# Shaping a minibinder for tubulin-specific chaperone A

The binder covers a long helical surface of tubulin-specific chaperone A from Russulaceae, where basic and acidic patches flank exposed hydrophobic side chains.

Target: MSDSAATRRQLKIKAGVVKRYQKELALYRTEVVENERKLRSFTDTAASTNEGESWDVRNAASLVRESENMVRDTTTRLERAAGELEDLLKSAKRNAELEQDPQLRNAETVLAAVSSA

Starting 68-residue binder: DEIEELIEALMEIVELMLMIMEAGDEDDEEEIEELIDELFWAIYKLLRAIRILIQQNRGKRRRRKRRD

A model of the two together, with the target as the first chain:
Amino acid sequence: MSDSAATRRQLKIKAGVVKRYQKELALYRTEVVENERKLRSFTDTAASTNEGESWDVRNAASLVRESENMVRDTTTRLERAAGELEDLLKSAKRNAELEQDPQLRNAETVLAAVSSA
Amino acid sequence: DEIEELIEALMEIVELMLMIMEAGDEDDEEEIEELIDELFWAIYKLLRAIRILIQQNRGKRRRRKRRD
Repeated sequence: MSDSAATRRQLKIKAGVVKRYQKELALYRTEVVENERKLRSFTDTAASTNEGESWDVRNAASLVRESENMVRDTTTRLERAAGELEDLLKSAKRNAELEQDPQLRNAETVLAAVSSA
Repeated sequence: DEIEELIEALMEIVELMLMIMEAGDEDDEEEIEELIDELFWAIYKLLRAIRILIQQNRGKRRRRKRRD
């Protein structure tokens, strides 16, 4: 397999990984907001009824913490994947056969979206 | 909805398995290692989604029982 074909395939794979993590990070951030809303609602209800420890309050608090962990873990994975893609992109730009390759341009677009977020 | 999310997660796992098989046919060891890591992460995400779904159904059943 030629070096250009292998590099093109790696650009496609690594860009796909970065794009997926970016999408998932947004989803988990939304999940945090939704779980925080649930926690506030159950906490207000428990205070209104003068209930000490509510099953729903404990469960909602656990979901908030869990979704926050997913945000943190996905952020770490995104940073690692973006760095790997950036390194590959720099190497690929030195290859004249890849200068105008659609996969090279796609990788640039994906990295730009990560930086602006 | 939650079922759509589970199906999407399963589809991601199937796609990764196919990519690993293709990388194996090409003897690309670096690609195989990267895809296996992605596969384990995808499996972890699926298991997490299932656990959350089970917890949500427990909550709905408890609230429904109190009303009955």

Every structure and binding effect here is computed, not measured. Residues belong to the binder unless labelled as the target's. Each round mutates the working design, the best so far, and mutations carry forward only where stated.

## Round 1

Problem: Does K45L damage the interface? K45 forms a salt bridge with target E24, near target R20.

Solution: Yes, predicted binding suffers. No reliable pose emerges, plausibly because leucine cannot pair with the acid.

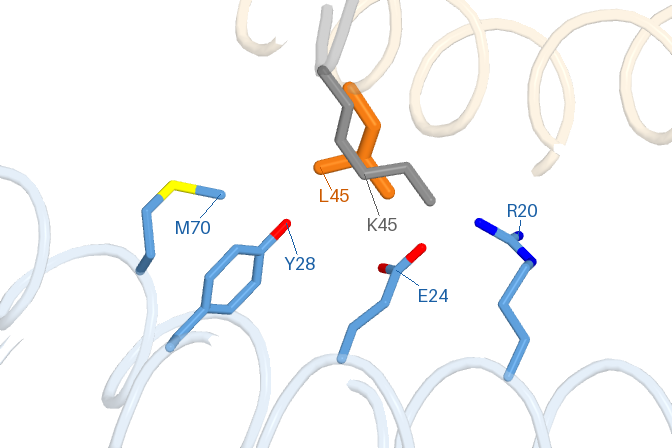
K45L beside target R20 and E24, with the old side chain gray, the new orange and target residues blue. These views use one predicted model apiece and draw its polar contacts as dashes; the text goes by what most predictions agree on, which may be fewer bonds.

## Round 2

Problem: Is the binder improved by E26Y/W41D? E26 touches target M1 and R9; W41 lies against target Y21, M70 and R77.

Solution: It appears not; predicted binding worsens sharply. The binder's placement becomes uncertain. Losing tryptophan's broad surface is a likely cause, though not isolated.

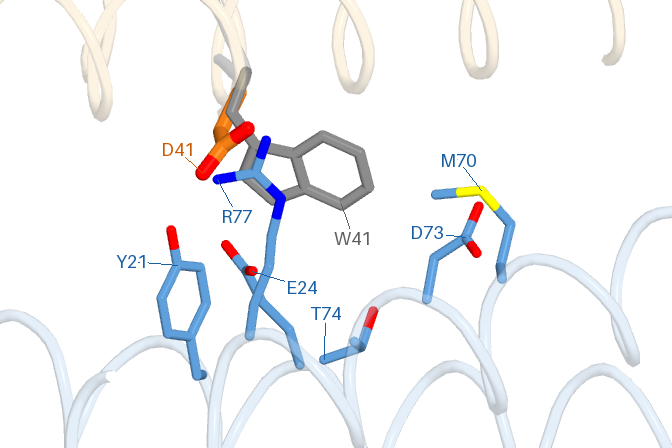
W41D laid onto the earlier pose, near target Y21, M70 and R77.

## Round 3

Problem: Does E12S/R48M/R66M undermine the working design? E12 pairs with target R20, and R48 with target E31 and E66; R66 has no steady partner.

Solution: Yes, severely, in the prediction. No dependable pose remains, perhaps because both helices surrender salt bridges.

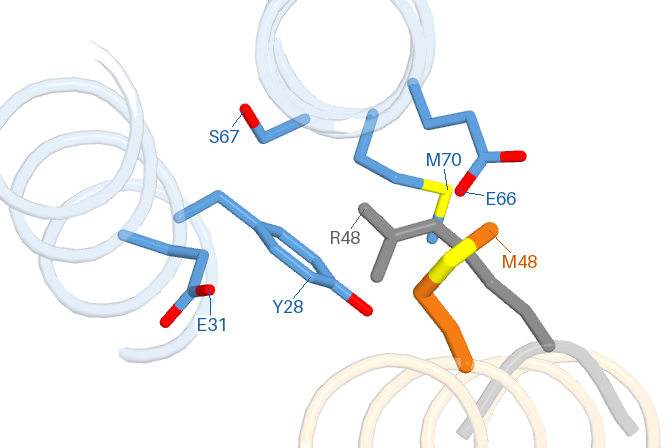
R48M near target E31, E66 and M70.

## Round 4

Problem: How does I52A stack up against the working design? I52 rests on target L63.

Solution: Roughly level in predicted binding. Alanine loses that contact, and R62 and R63 release target W55 and D56, suggesting these contacts are dispensable here.

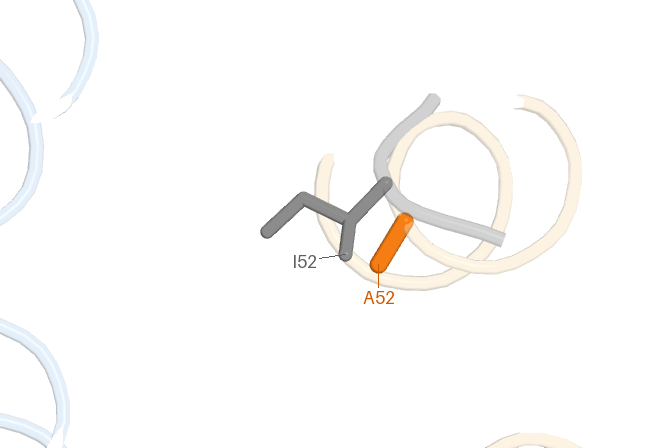
I52A, with the old binder laid onto the new pose and no target residue close enough to draw.

## Round 5

Problem: E26M: good idea or bad? E26 touches target M1 and pairs with target R9.

Solution: Good idea; predicted affinity rises, and E26M is kept. Methionine nestles against both residues, while E31 gains a hydrogen bond to target Q10. Nonpolar packing may outweigh the lost salt bridge.

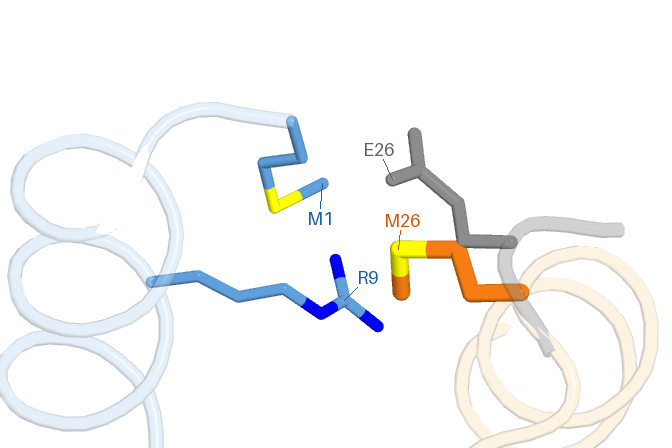
E26M beside target M1 and R9.

## Round 6

Problem: How does E38D/G59R change predicted affinity? E38 touches target V17 and hydrogen-bonds to target Y21; G59 grazes target W55 and D56.

Solution: It falls. D38 pairs instead with target R77 and R80, and R59 skims target N59. M26 loses its packing, which may contribute.

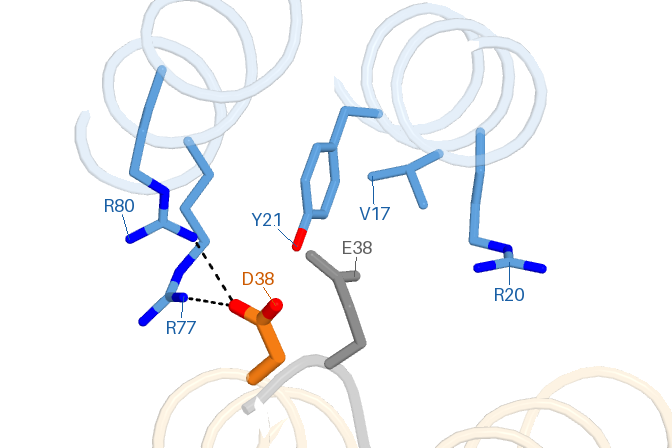
E38D among target V17, Y21, R77 and R80.

## Round 7

Problem: Does M26F/E34K/K45R harm the interface? M26 contacts target M1 and R9; E34 and K45 pair with target K14 and E24, respectively.

Solution: Yes, predicted binding suffers greatly. F26 and R45 keep those partners. K34 pairs with target E84 but sits near target K14, possibly repelling it.

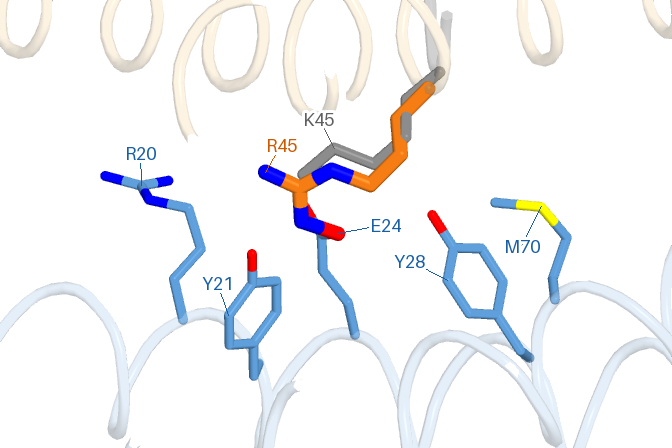
K45R near target E24, Y28 and M70.

## Round 8

Problem: Does E12D/E22M/E31N improve the binder? E12 pairs with target R20, and both E22 and E31 with target R9.

Solution: Apparently not; predicted binding is far worse. These salt bridges all vanish, although N31 still touches target I13. This basic patch probably favors acids that can reach it.

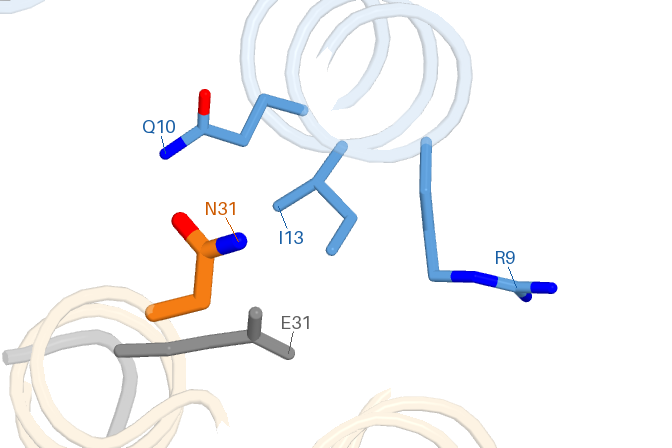
E31N beside target R9, Q10 and I13.

## Round 9

Problem: Does D37W/Q55L/R63F undercut what already works? D37 pairs with target R77 and R80, Q55 brushes target L63, and R63 contacts target F42 and D56.

Solution: Yes, predicted binding drops steeply. W37 and F63 find no steady partners, and L55 stays peripheral. The aromatics seemingly replace salt bridges with nothing useful.

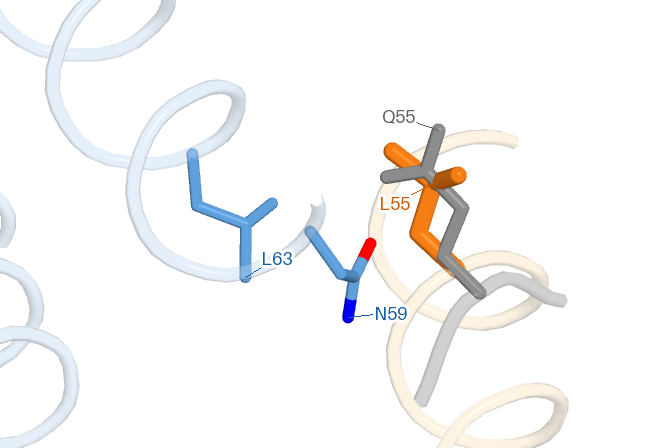
Q55L near target N59 and L63.

## Round 10

Problem: How does L6M/R58Y compare with the working design? L6 has no steady contact; R58 leans on target W55.

Solution: It is ahead in predicted binding, and both mutations stay. M6 remains unengaged, while Y58 meets target W55. Aromatic packing may explain the gain, though neither mutation is tested alone.

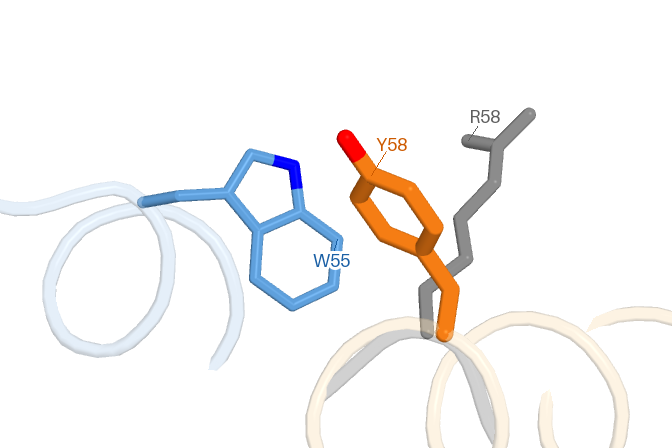
R58Y beside target W55.

## Round 11

Problem: Is E22D/Y44V a good or bad idea? E22 pairs with target R9; Y44 covers target M70.

Solution: Bad; predicted binding drops. D22 only grazes target R9, and V44 loses contact. Both replacements are probably too short.

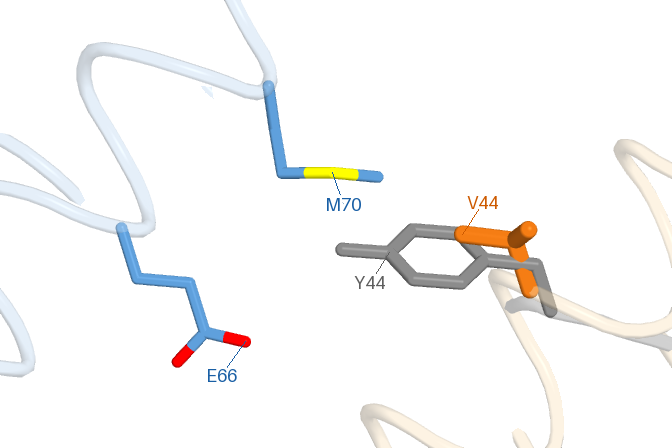
Y44V near target E66 and M70.

## Round 12

Problem: What does E12D/E38H do to predicted affinity? Both glutamates pair with target R20; E38 also contacts target V17 and Y21.

Solution: It falls. D12 keeps its contacts, and H38 retains target V17 and Y21 but loses the salt bridge. Less negative charge beside target R20 may be responsible.

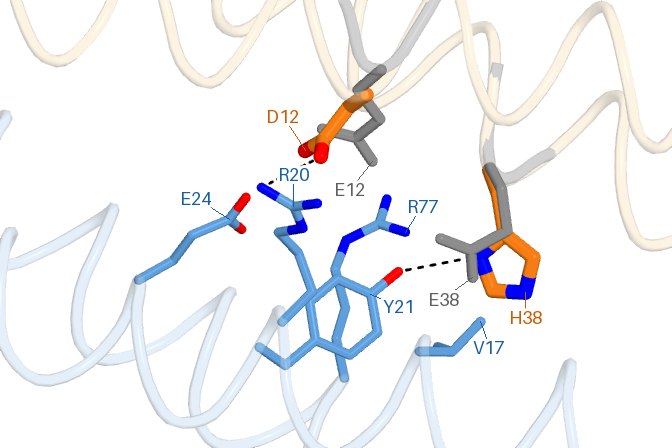
E12D/E38H around target V17, R20 and Y21.

## Round 13

Problem: Would E5F/K45R/R48V damage the interface? E5 sits near target E31, K45 pairs with target E24, and R48 bridges target E31 and E66.

Solution: Yes, binding is expected to suffer badly. No convincing pose forms. As in round 3, losing R48 is a suspect, but other mutations accompany it.

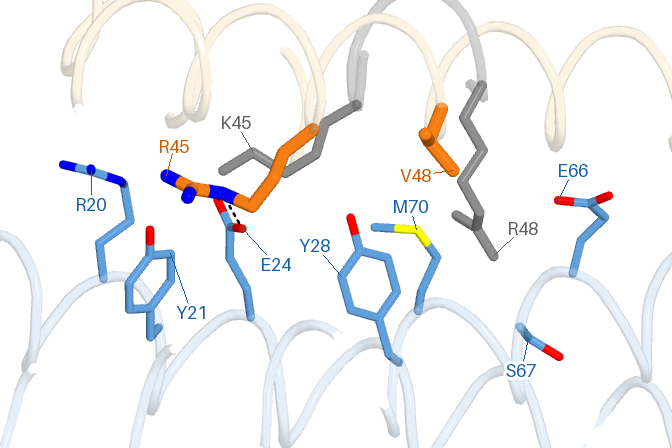
K45R/R48V near target E24, E66 and M70.

## Round 14

Problem: Is the binder improved by L16D/D27K/E38D? L16 and D27 lack steady contacts; E38 engages target V17, R20 and Y21.

Solution: It appears so; predicted binding improves, and all three carry forward. D16 pairs with target K12 and touches target I13. K27 pairs with target D3, touches target A6 and makes a backbone hydrogen bond with target Q10. D38 keeps only target Y21, while E5 and M6 now engage the target. New charge pairs plausibly drive the gain, since E38D also appeared in round 6's loss.

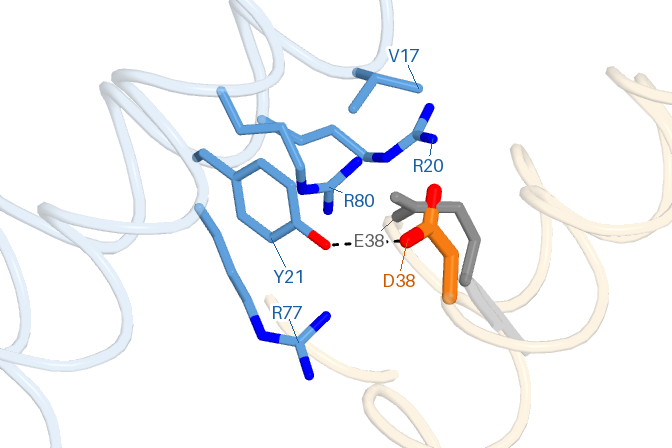
E38D near target V17, R20 and Y21.

## Round 15

Problem: Does A9W/E31W/Y58M undermine the working design? A9 skims target R20 and E24, E31 contacts target I13 and K14, and Y58 meets target W55.

Solution: Yes, heavily, by prediction. Both tryptophans find packing, but salt bridges from positions 31 and 5 to target K14 and K23 disappear, and M58 disengages. Added bulk apparently cannot compensate.

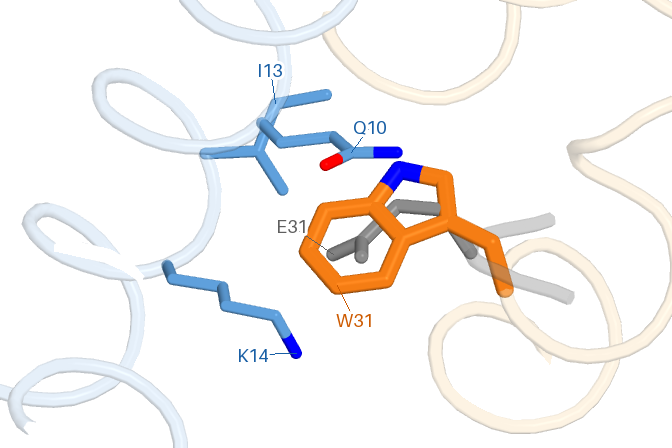
E31W beside target Q10, I13 and K14.

## Round 16

Problem: Where does I13V/K45T stand against the working design? I13 grazes target R20; K45 pairs with target E24 and lies against target Y28 and M70.

Solution: Far behind in predicted binding. V13 settles against target R20. T45 hydrogen-bonds to target Y28 but loses the salt bridge, probably a poor trade.

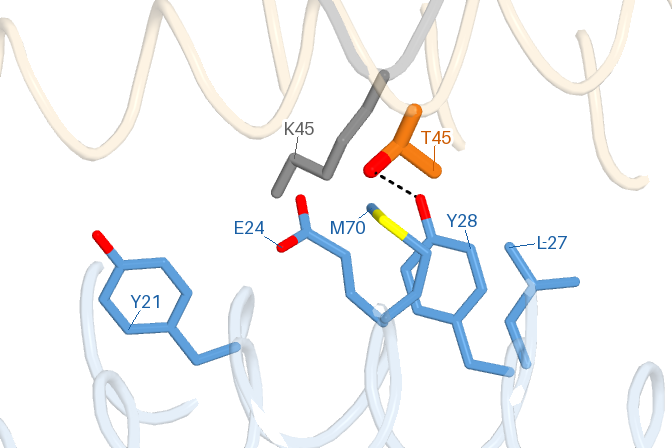
K45T near target E24, Y28 and M70.

## Round 17

Problem: K45T alone, replacing the lysine that contacts target E24, Y28 and M70: good idea or bad?

Solution: Bad; predicted binding drops sharply. The pose shifts, and T45 holds only target Y28. This mutation suffices for a large loss, probably because threonine lacks lysine's charge and reach.

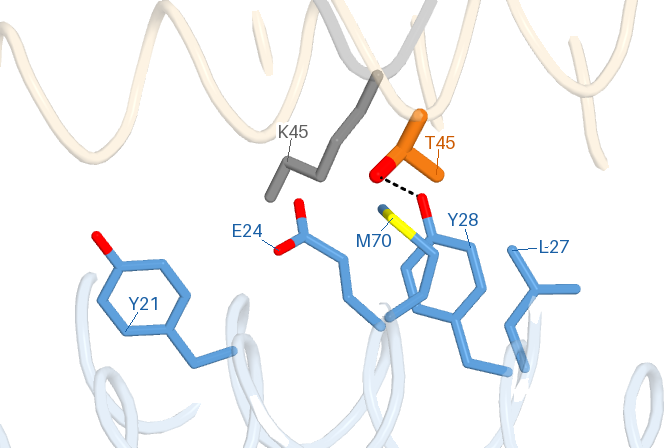
K45T among target Y21, E24 and Y28.

## Round 18

Problem: How does predicted affinity respond to E2Q/K45T? E2 lies near the like-charged target E31; K45 pairs with target E24.

Solution: It falls. Q2 has no steady partner, and T45 touches only target M70. Relieved repulsion, or new salt bridges from D16 and D38, may soften the loss seen with K45T alone.

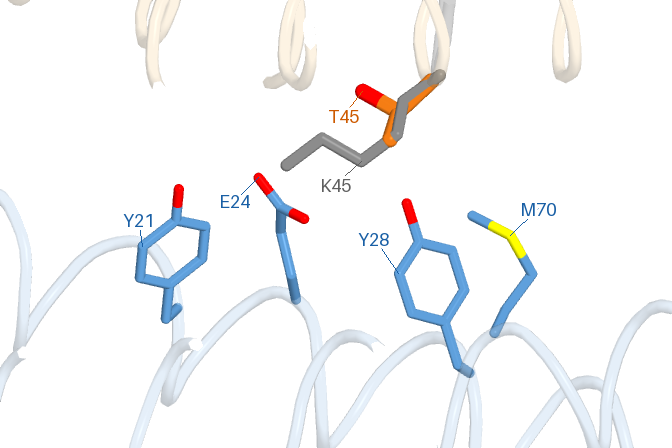
K45T beside target E24 and M70.

## Round 19

Problem: Does K27A/E34R/Q56E damage the interface? K27 pairs with target D3, E34 pairs with target K14, and Q56 brushes target K38.

Solution: No, predicted binding holds, but the working design stays unchanged. A27 retains only its backbone hydrogen bond. R34 and E56 pair with target E84 and K38, perhaps offsetting the lost bridges.

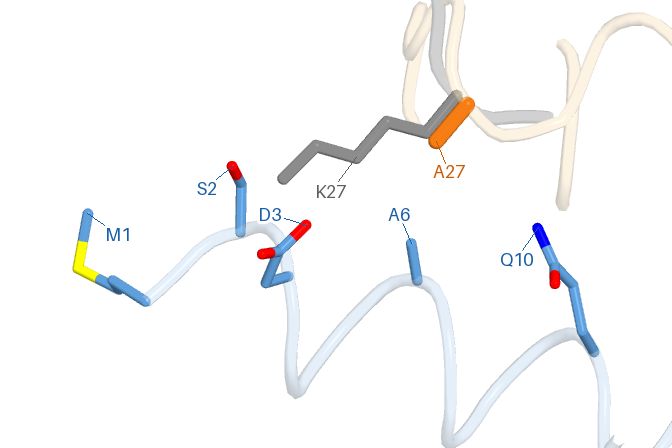
K27A near target D3, A6 and Q10.

## What does this target want from a binder?

The best design comes from round 14, carries L6M/L16D/E26M/D27K/E38D/R58Y, and is predicted to bind far better than the start, with a confidently modelled interface.

Final sequence: DEIEEMIEALMEIVEDMLMIMEAGDMKDEEEIEELIDDLFWAIYKLLRAIRILIQQNYGKRRRRKRRD

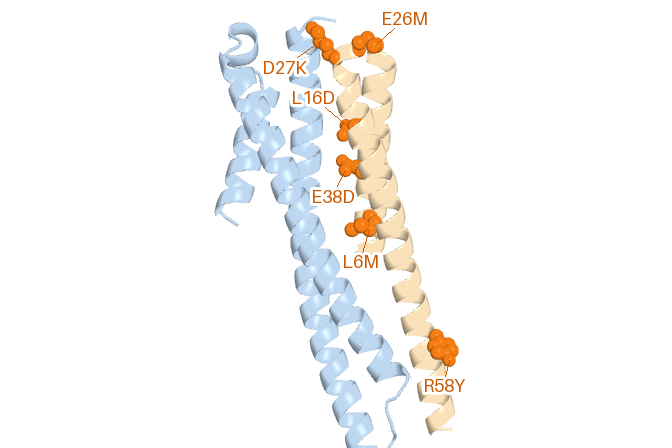
The final complex, with the target pale blue, the binder pale orange and mutated side chains as orange spheres.

The predictions favor charges matched to each patch. The clearest case is lysine at 45, facing target E24: leucine and threonine each lose ground alone. Combined mutations also point to arginine at 48 for target E31 and E66, and acids at 12, 16, 31 and 37 for target R20, K12, K14 and R77.

For packing, they favor aromatics at 41 and 44 over target M70, and tyrosine at 58 against target W55, though none is tested alone. Methionine at 26 helps by itself, although its contacts fade in the final pose. Position 52 tolerates alanine, and 27, 34 and 56 tolerate a joint change that supplies new charge pairs.

The predictions discourage shrinking the central aromatics, neutralizing the acids around target R9, and trading established salt bridges for bulky rings.